# Reading an Interface: Mutations at the Surface of a Bacterial Mut7-C RNAse Domain

The target is a Mut7-C RNAse domain-containing protein from Bacteria, possibly one domain of a longer protein. All structures here are computer models, and outcomes are judged from those models; nothing has been measured in a laboratory.

Target sequence: MRFILTKELGRLSRWLRILGFDTVYFKEENYSKLLLLALREERIIITRNKTLAERVAAKAVYLKEENLPEQLKKVIKRLNLKIEENKMFSRCVICNKSLEEIEKEKVKERVPEYVYRTQEDFMECPQCKRVYWPGSHWQNIREALNKAGVK

The binder sits on a patch that mixes oily and charged residues. Target helices supply S32, L35, L36, L39, R40, E54, R55 and V56; target loops supply N30, E42, A57, A58 and K59.

The binder is a minibinder of 85 residues, and it is the first parent.

Starting binder sequence: FNAREAISRFTISGEAKKRLEEVVDELMKSARFIDIFQASPNVVAAIFESPEGYKLYAFDAKKLEISMEFRLTEKDVEEILREVQ

Here is the predicted structure of the unmutated complex.
Amino acid sequence: MRFILTKELGRLSRWLRILGFDTVYFKEENYSKLLLLALREERIIITRNKTLAERVAAKAVYLKEENLPEQLKKVIKRLNLKIEENKMFSRCVICNKSLEEIEKEKVKERVPEYVYRTQEDFMECPQCKRVYWPGSHWQNIREALNKAGVK
Amino acid sequence: FNAREAISRFTISGEAKKRLEEVVDELMKSARFIDIFQASPNVVAAIFESPEGYKLYAFDAKKLEISMEFRLTEKDVEEILREVQ
């Protein structure tokens, strides 16, 4: 399942990417461009904009909720999303690109020394070059999922 | 402009083409056909005008059904059709 989120859902878009979902964060105020992108890329529209939601007569997710845990809960339940640990951190939180494996020796001076010493598997965004590893932000993820009532 | 001729050139299955033609024919009973285009390998968009305004119907070629409907203004229709050329 792939998503497109309107501009007021910036935090939710980042969290959906953390969970491994391909998520476009659409910041423009152009309905026809939003619509075409959703059609061309087969994305589910998620929005807090009531006027937009009323113009989309089916299958969009309209969120009344303002806080992230309730937003996550509604999206996961409404769409029956499967949260898989092996897909977490498979996607760049910033660029939405699929992460690529990178040789440990190439990140030696790009991560904290203790991370380099204790981790063997590293991922890199091909666009922004941000480095990811297992355990990055795990505590924040676990807390957010608990608040959303998701195991 | 002929919807069936456009549909014949789309890259969806023959079963999907037949079903899409049926959906378009049914919509033509209550609305005026404006245009149809393939938005993705799996999605075909059809634009109609009725007394209530313009609508875009998104046909899912795998599920063989309309998956989404969008209400459009005339300006939206013009912008969409310009962008898909």
């Amino acid at each position: 399942m792939r998503f497109i989120l309107t501009k007021e859902l910036g935090r939710l878009s980042r969290w959906l990417r953390i969970l491994g979902f391909d998520t476009v964060y659409f910041k423009e105020e152009n309905y026809s461009k939003l619509l075409l992108l959703a059609l061309r890329e087969e994305r589910i529209i998620i929005t807090r904009n009531k006027t937009l939601a009323e113009r989309v007569a089916a299958k969009a997710v309209y969120l009344k909720e303002e806080n992230l845990p309730e937003q996550l809960k509604k999206v996961i339940k409404r769409l029956n999303l499967k949260i898989e640990e092996n897909k977490m951190f498979s996607r760049c939180v910033i660029c939405n690109k699929s992460l690529e494996e990178i040789e440990k020796e190439k990140v030696k001076e790009r991560v904290p020394e203790y991370v380099y010493r204790t981790q063997e598997d590293f991922m890199e965004c091909p666009q922004c070059k941000r480095v990811y590893w297992p355990g990055s932000h795990w505590q924040n993820i676990r807390e957010a999922l608990n608040k959303a009532g998701v195991k | 402009f002929n919807a069936r001729e456009a549909i014949s050139r789309f890259t969806i299955s023959g079963e999907a083409k037949k079903r899409l033609e049926e959906v378009v024919d049914e919509l033509m009973k209550s609305a005026r056909f404006i245009d149809i285009f393939q938005a993705s390998p799996n999605v075909v968009a059809a634009i109609f005008e009725s007394p209530e305004g313009y609508k875009l119907y998104a046909f899912d070629a795998k599920k063989l059904e309309i998956s989404m409907e969008f209400r459009l203004t005339e300006k939206d229709v013009e912008e969409i059709l310009r962008e898909v050329q």

In the starting model, binder F37, A39, L56, F70 and I80 cover the target's leucines. Binder S40 hydrogen-bonds to target E42, binder D76 forms a salt bridge with target R55, and binder R71 hydrogen-bonds to the target's 54–55 stretch. Each round mutates the current parent, and a variant becomes the new parent only if it is predicted to bind better.

## Round 1: Binder positions 43 and 70

Problem: What does V43→Q + F70→R do to the binder's affinity for the target?

Solution: It is predicted to lower it by a large margin, so the parent stays. In the parent, V43 (strand 2) rests against target E42, while F70 (strand 4) covers target L35, L39 and V56. The variant's model is too uncertain to show new contacts. A likely factor is that R70 places a charge where the target surface is oily.

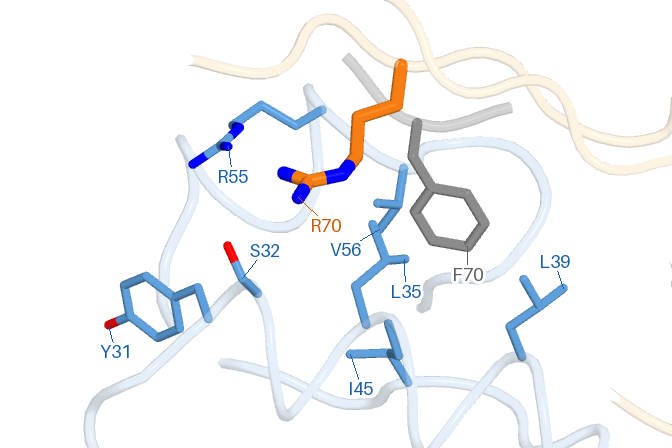
Close-up of F70→R, with the old side chain gray, the new one orange, and target residues including L35, L39 and V56 blue. Here and below, any dashes link polar atoms that lie close in one sampled model; a bond that most other predictions lack is treated as absent in the text.

## Round 2: Binder positions 42 and 83

Problem: Following N42→R + E83→K, how does the binder compare with the parent in its binding to the target?

Solution: It is predicted to bind worse, and the parent stays. R42, in a loop, still lies against target E42, as N42 did. On helix 3, K83 keeps its contact with target L36 and gains a hydrogen bond to S32, but the backbone hydrogen bond to target R40 disappears. Swapping a negative for a positive charge near R40 may contribute.

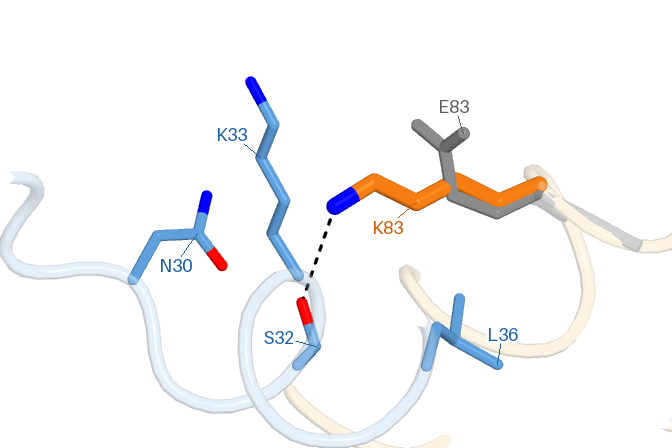
Close-up of E83→K, with target N30, S32, K33 and L36.

## Round 3: Binder positions 56 and 80

Problem: Evaluate the effect of L56→F + I80→K on the affinity of the binder for the target.

Solution: Affinity is predicted to fall sharply; the parent is kept. L56 (strand 3) normally meets target L39, and I80 (helix 3) lies over target S32 and L36. No reliable model of the variant's contacts is available. The charge on K80 probably suits the neighborhood of L36 poorly, though the round cannot separate the two mutations.

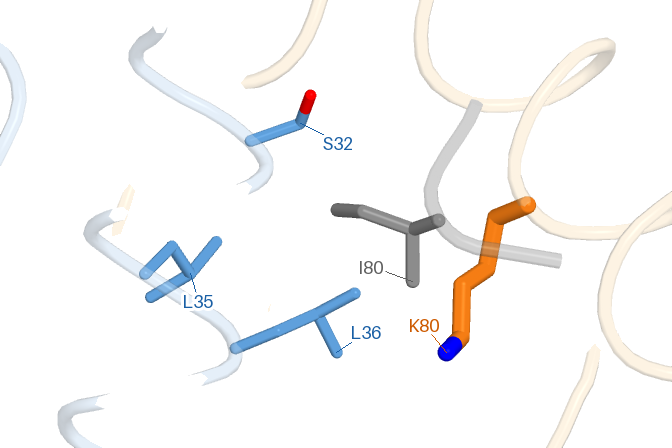
Close-up of I80→K, laid onto the parent's pose, with target S32, L35 and L36.

## Round 4: Binder positions 56 and 71

Problem: What does L56→K + R71→S do to the binder's affinity for the target?

Solution: It lowers it greatly, according to the prediction, and the parent remains. L56 touches target L39. R71 (strand 4) does more: its side chain hydrogen-bonds to the backbone of target E54, and its own backbone bonds to Y31 and R55. The variant cannot be placed with confidence. One plausible cost is the loss of arginine's long, charged side chain.

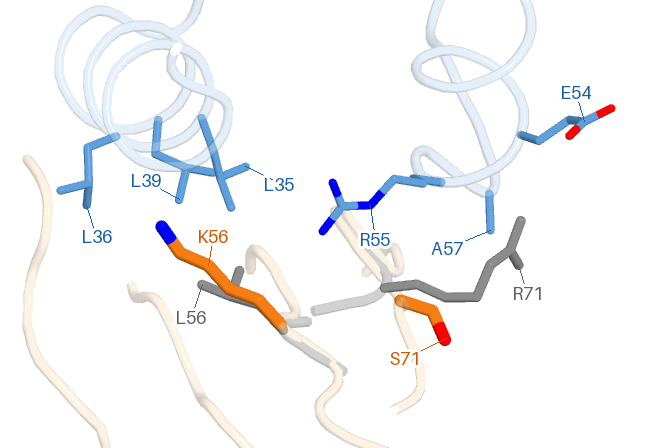
Close-up of L56→K + R71→S, laid onto the parent's pose, with target residues including L39, E54 and R55.

## Round 5: Binder positions 37, 43 and 45

Problem: Following F37→R + V43→F + A45→R, how does the binder compare with the parent in its binding to the target?

Solution: The variant is predicted to bind worse, so it is dropped. F37 (strand 1) covers target L36, but R37 holds no stable contact. F43 stays against target E42, and R45, like A45, only grazes L39. Elsewhere, binder L56 and F70 both lose L39, while M68 gains it. Replacing an oily ring with a charge beside L36 is a probable part of the cost.

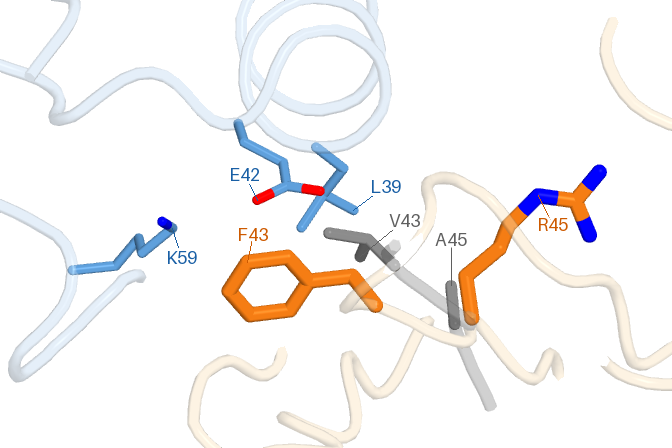
Close-up of V43→F + A45→R, with target L39, E42 and K59.

## Round 6: Binder positions 42 and 69

Problem: Evaluate the effect of N42→P + E69→M on the affinity of the binder for the target.

Solution: A decrease in affinity is predicted, and the parent stands. P42 loses most of N42's contact with target E42, and binder S40 loses its hydrogen bond to the same residue. M69 (strand 4) remains at the fringe of target R55, V56 and A57, as E69 was. Binder D60 now lies close to E42, where two negative charges may repel.

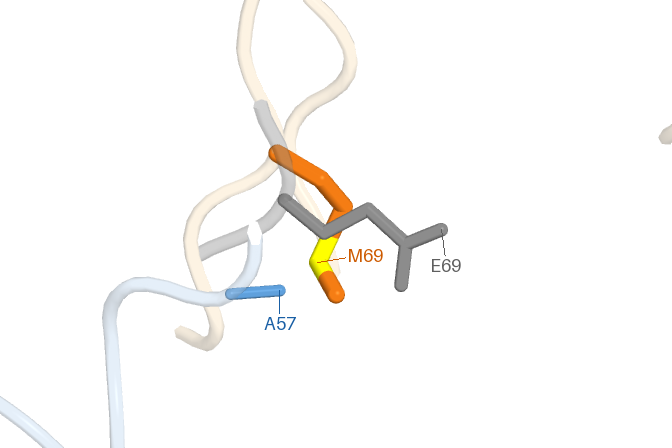
Close-up of E69→M, with target A57.

## Round 7: Binder positions 71, 76 and 84

Problem: What does R71→E + D76→Y + V84→L do to the binder's affinity for the target?

Solution: The prediction is a large loss, leaving the parent in place. E71 keeps the backbone pairing with target R55 but loses the hydrogen bonds to Y31 and E54. On helix 3, Y76 trades D76's salt bridge with R55 for a hydrogen bond and ring contacts, and L84 changes little. A negative side chain at 71, close to target E54, may be unfavorable.

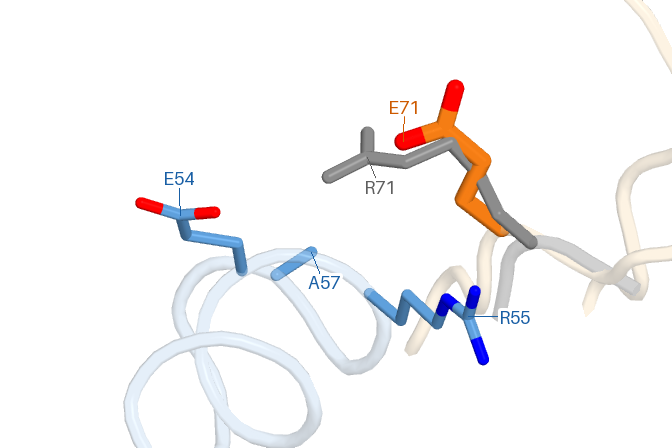
Close-up of R71→E, with target E54, R55 and A57.

## Round 8: Binder positions 45 and 71

Problem: Following A45→L + R71→M, how does the binder compare with the parent in its binding to the target?

Solution: It is predicted to bind far worse, and the parent is retained. A45 (strand 2) makes only marginal contact with target L39, whereas R71 bonds to Y31, E54 and R55. The variant's pose is too unsure to read. Methionine is uncharged and cannot replace arginine's side-chain hydrogen bond to E54, which may matter here.

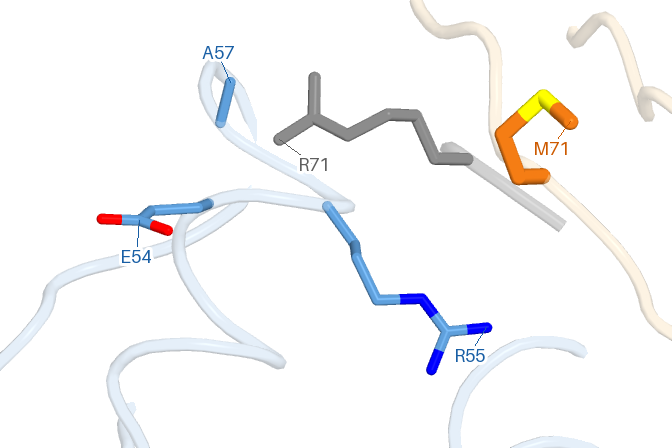
Close-up of R71→M, with target E54, R55 and A57.

## Round 9: Binder positions 67 and 70

Problem: Evaluate the effect of S67→T + F70→I on the affinity of the binder for the target.

Solution: Affinity is predicted to increase, and this variant becomes the parent, carrying both mutations forward. T67 (strand 4) stays at the margin of target K59. I70 keeps target L35 but gives up L39 and V56, while binder D76 gains a hydrogen bond to S32. The shorter contact list does not explain the gain; perhaps a smaller side chain that is still oily fits better.

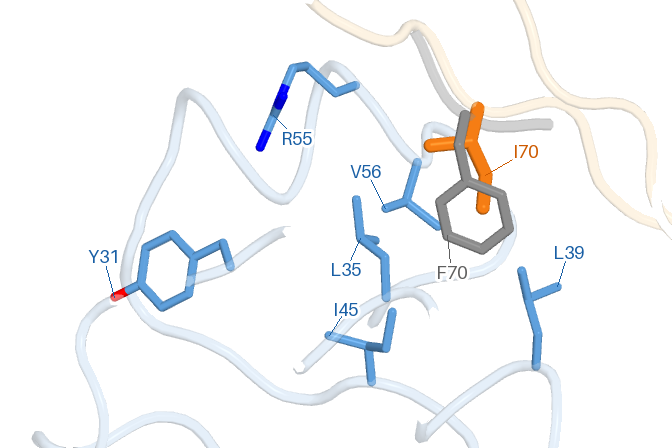
Close-up of F70→I, with target residues including L35, L39 and V56.

## Round 10: Binder positions 21, 58 and 76

Problem: What does E21→V + A58→V + D76→E do to the binder's affinity for the target?

Solution: It is predicted to lower it, so the Round 9 parent stays. Position 21 (helix 2) touches nothing on the target before or after. V58 (strand 3) settles against target L39, and E76 keeps the salt bridge with R55 while adding contact with Y31. On paper these contacts look no poorer, so they do not account for the drop.

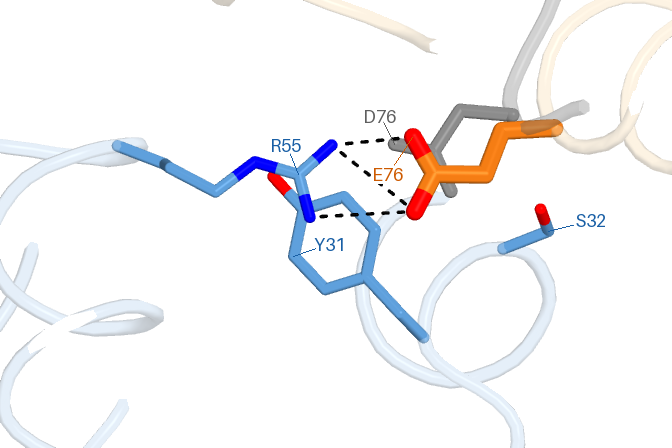
Close-up of D76→E, with target Y31, S32 and R55.

## Round 11: Binder positions 28, 62 and 68

Problem: Following M28→K + K62→R + M68→G, how does the binder compare with the parent in its binding to the target?

Solution: It is predicted to bind better, and all three mutations carry forward. Position 28 (helix 2) has no target contact either way. R62, in a loop, gains a salt bridge with target E42. G68 (strand 4) surrenders M68's contacts with V56 and K59. The new pairing of opposite charges may help, but the three effects are not separated.

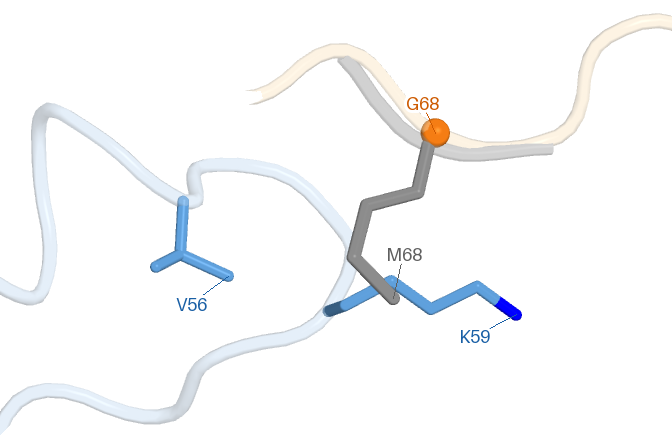
Close-up of M68→G, with target V56 and K59.

## Round 12: Binder positions 76 and 79

Problem: Evaluate the effect of D76→Q + E79→A on the affinity of the binder for the target.

Solution: A large decrease is predicted, and the Round 11 parent stays. Q76 has only slight contact where D76 held a salt bridge with target R55 and a hydrogen bond to S32. A79 loses E79's hydrogen bond to N30, and binder I80 loses L36. Neutral glutamine cannot form a salt bridge with R55, which is a likely contributor.

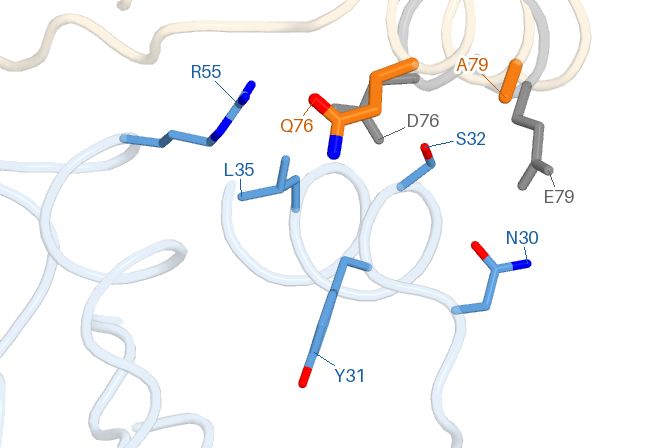
Close-up of D76→Q + E79→A, with target residues including N30, S32 and R55.

## Round 13: Binder positions 74 and 76

Problem: What does E74→K + D76→E do to the binder's affinity for the target?

Solution: Nothing meaningful; the predicted affinity holds steady, and the parent is unchanged. Position 74 (helix 3) does not reach the target. E76 loses the hydrogen bond to S32 but keeps the salt bridge with R55, as its unchanged charge would suggest. Nearby, binder E79 shifts its hydrogen bond from N30 to S32, and I80 moves from L36 to S32.

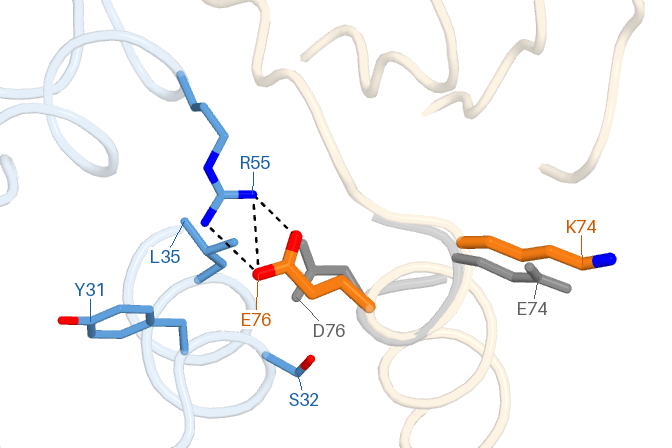
Close-up of D76→E + E74→K, with target Y31, S32, L35 and R55.

## Round 14: Binder positions 76 and 81

Problem: Following D76→E + L81→V, how does the binder compare with the parent in its binding to the target?

Solution: It is predicted to bind comparably, so the parent stays. E76 again keeps the salt bridge with target R55 without the hydrogen bond to S32. Position 81 (helix 3) faces no target residue in either model. E79 turns from N30 to S32, and I80 loses L36. The preserved negative charge at 76 may help offset these shifts.

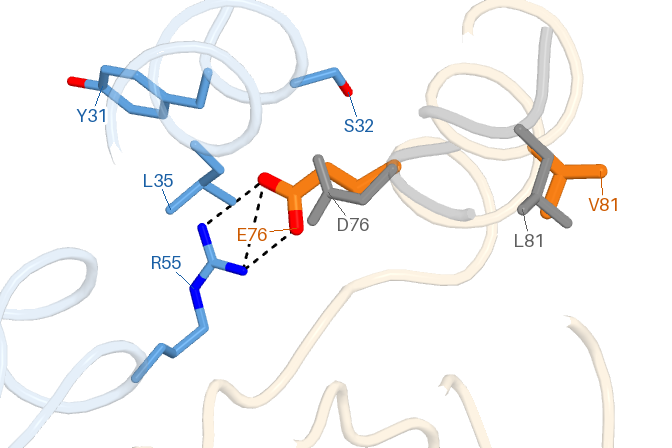
Close-up of D76→E + L81→V, with target Y31, S32, L35 and R55.

## Round 15: Binder positions 76 and 79

Problem: Evaluate the effect of D76→E + E79→D on the affinity of the binder for the target.

Solution: No discernible effect is predicted, and the parent remains. E76 holds its salt bridge with target R55 and rests against S32. D79 hydrogen-bonds to S32, where E79 used N30. I80 again gives up L36. Both positions stay acidic, which probably explains why so little changes.

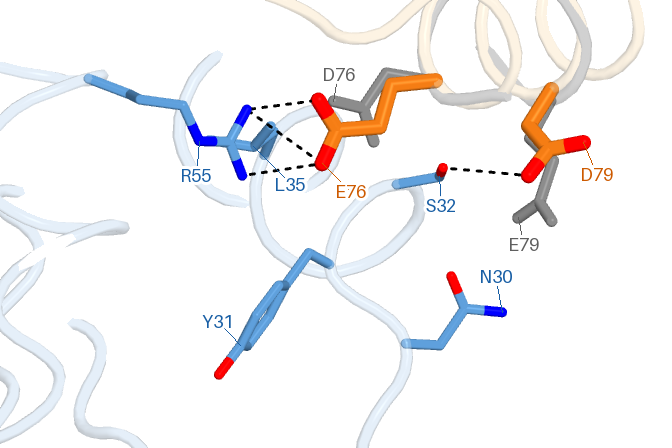
Close-up of D76→E + E79→D, with target residues including N30, S32 and R55.

## Round 16: Binder positions 25, 79 and 85

Problem: What does D25→E + E79→D + Q85→N do to the binder's affinity for the target?

Solution: Very little: affinity is predicted to stay about the same, and the parent is kept. Positions 25 (helix 2) and 85 (a loop) have no target contact before or after. D79 still touches S32 and takes it as hydrogen-bond partner instead of N30. The shorter acid seems able to do a similar job.

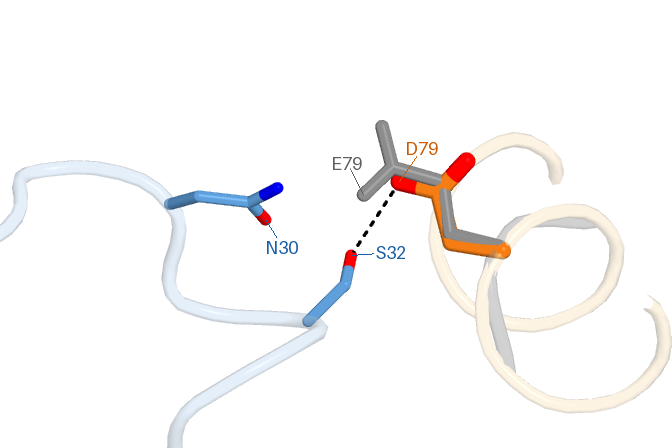
Close-up of E79→D, with target N30 and S32.

## Round 17: Binder positions 62, 69 and 76

Problem: Following R62→K + E69→R + D76→E, how does the binder compare with the parent in its binding to the target?

Solution: The two are predicted to bind about equally well, so the parent stays. K62 loses the salt bridge with target E42, R69 remains on the fringe of R55, V56 and A57, and E76 retains its salt bridge with R55. The R62–E42 pairing therefore appears dispensable, at least in this combination.

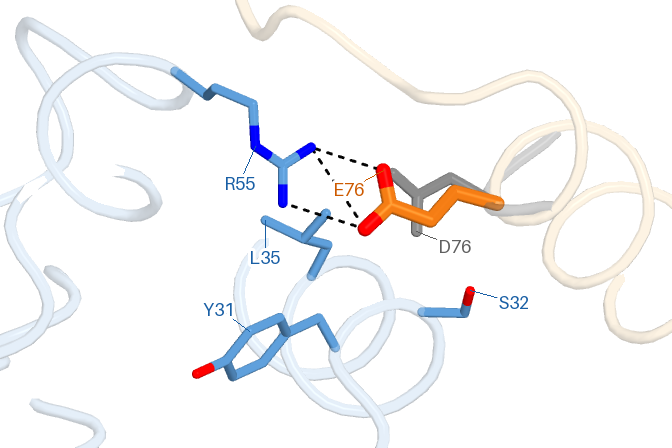
Close-up of D76→E, with target Y31, S32, L35 and R55.

## Round 18: Binder positions 70, 71 and 76

Problem: Evaluate the effect of I70→F + R71→A + D76→L on the affinity of the binder for the target.

Solution: Affinity is predicted to decrease greatly, and the parent holds. F70 regains target L39 and K59 alongside L35 and V56. A71 keeps its backbone pairing with R55 but loses a second bond there. L76 touches Y31 and S32 but, being uncharged, cannot keep the salt bridge with R55, a plausible share of the loss. Binder E79 also lets go of N30 and S32.

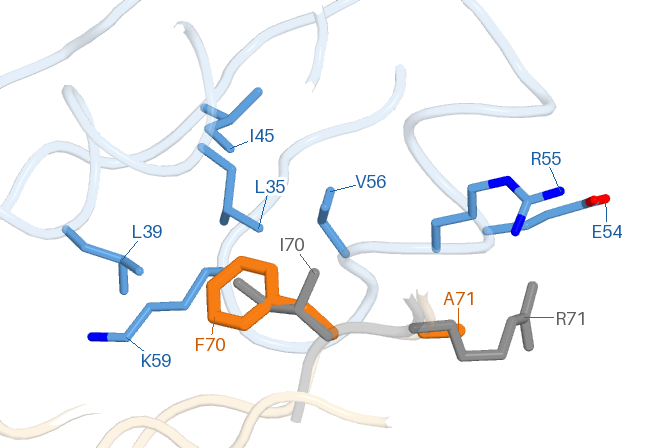
Close-up of I70→F + R71→A, with target residues including L35, L39, E54 and R55.

## The design that stands

The best design is the Round 11 variant, predicted to bind far better than the starting binder. It carries M28→K, K62→R, S67→T, M68→G and F70→I.

Final binder sequence: FNAREAISRFTISGEAKKRLEEVVDELKKSARFIDIFQASPNVVAAIFESPEGYKLYAFDARKLEITGEIRLTEKDVEEILREVQ

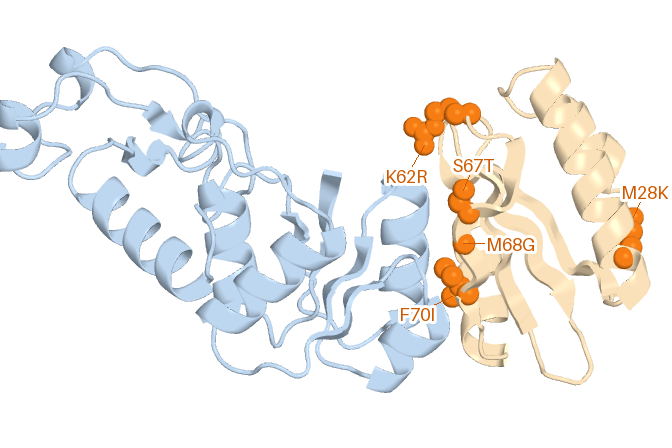
The whole final complex, with the target pale blue, the binder pale orange, and the side chains that differ from the start shown as orange spheres.

## What this target wants from a binder

The predictions favor oily side chains over the target's leucines: F37 and I80 at L36, L56 at L39, and I70 at L35 and V56. Every round that puts a charge at one of these positions is predicted to do worse, always with a partner mutation. At 70, isoleucine looks better than phenylalanine, though S67→T accompanies the gain and other changes accompany the reversal.

Target R55 favors an acid at binder position 76. Aspartate and glutamate both keep the salt bridge, and glutamate is mostly neutral; its one poor round includes two other mutations. Tyrosine, glutamine and leucine all appear in rounds with large predicted losses. Position 79 also favors an acid, either glutamate or aspartate, near N30 and S32.

Arginine is the favored residue at 71. Serine, glutamate, methionine and alanine all coincide with large predicted losses, but never alone, so its own share is unknown.

Around target E42, the predictions favor keeping S40, N42 and V43. An arginine at 62 can add a salt bridge, though it may not be essential. Glycine at 68 is acceptable in the best design despite its lost contacts. Positions 25, 74, 81 and 85, which have no target contact, tolerate the changes tried.

What to avoid, then, is charge over the leucines, loss of the acid facing R55, and replacement of R71. A longer contact list is not a reliable guide by itself: Round 9 gains with fewer contacts at position 70, and Round 10 loses despite added ones.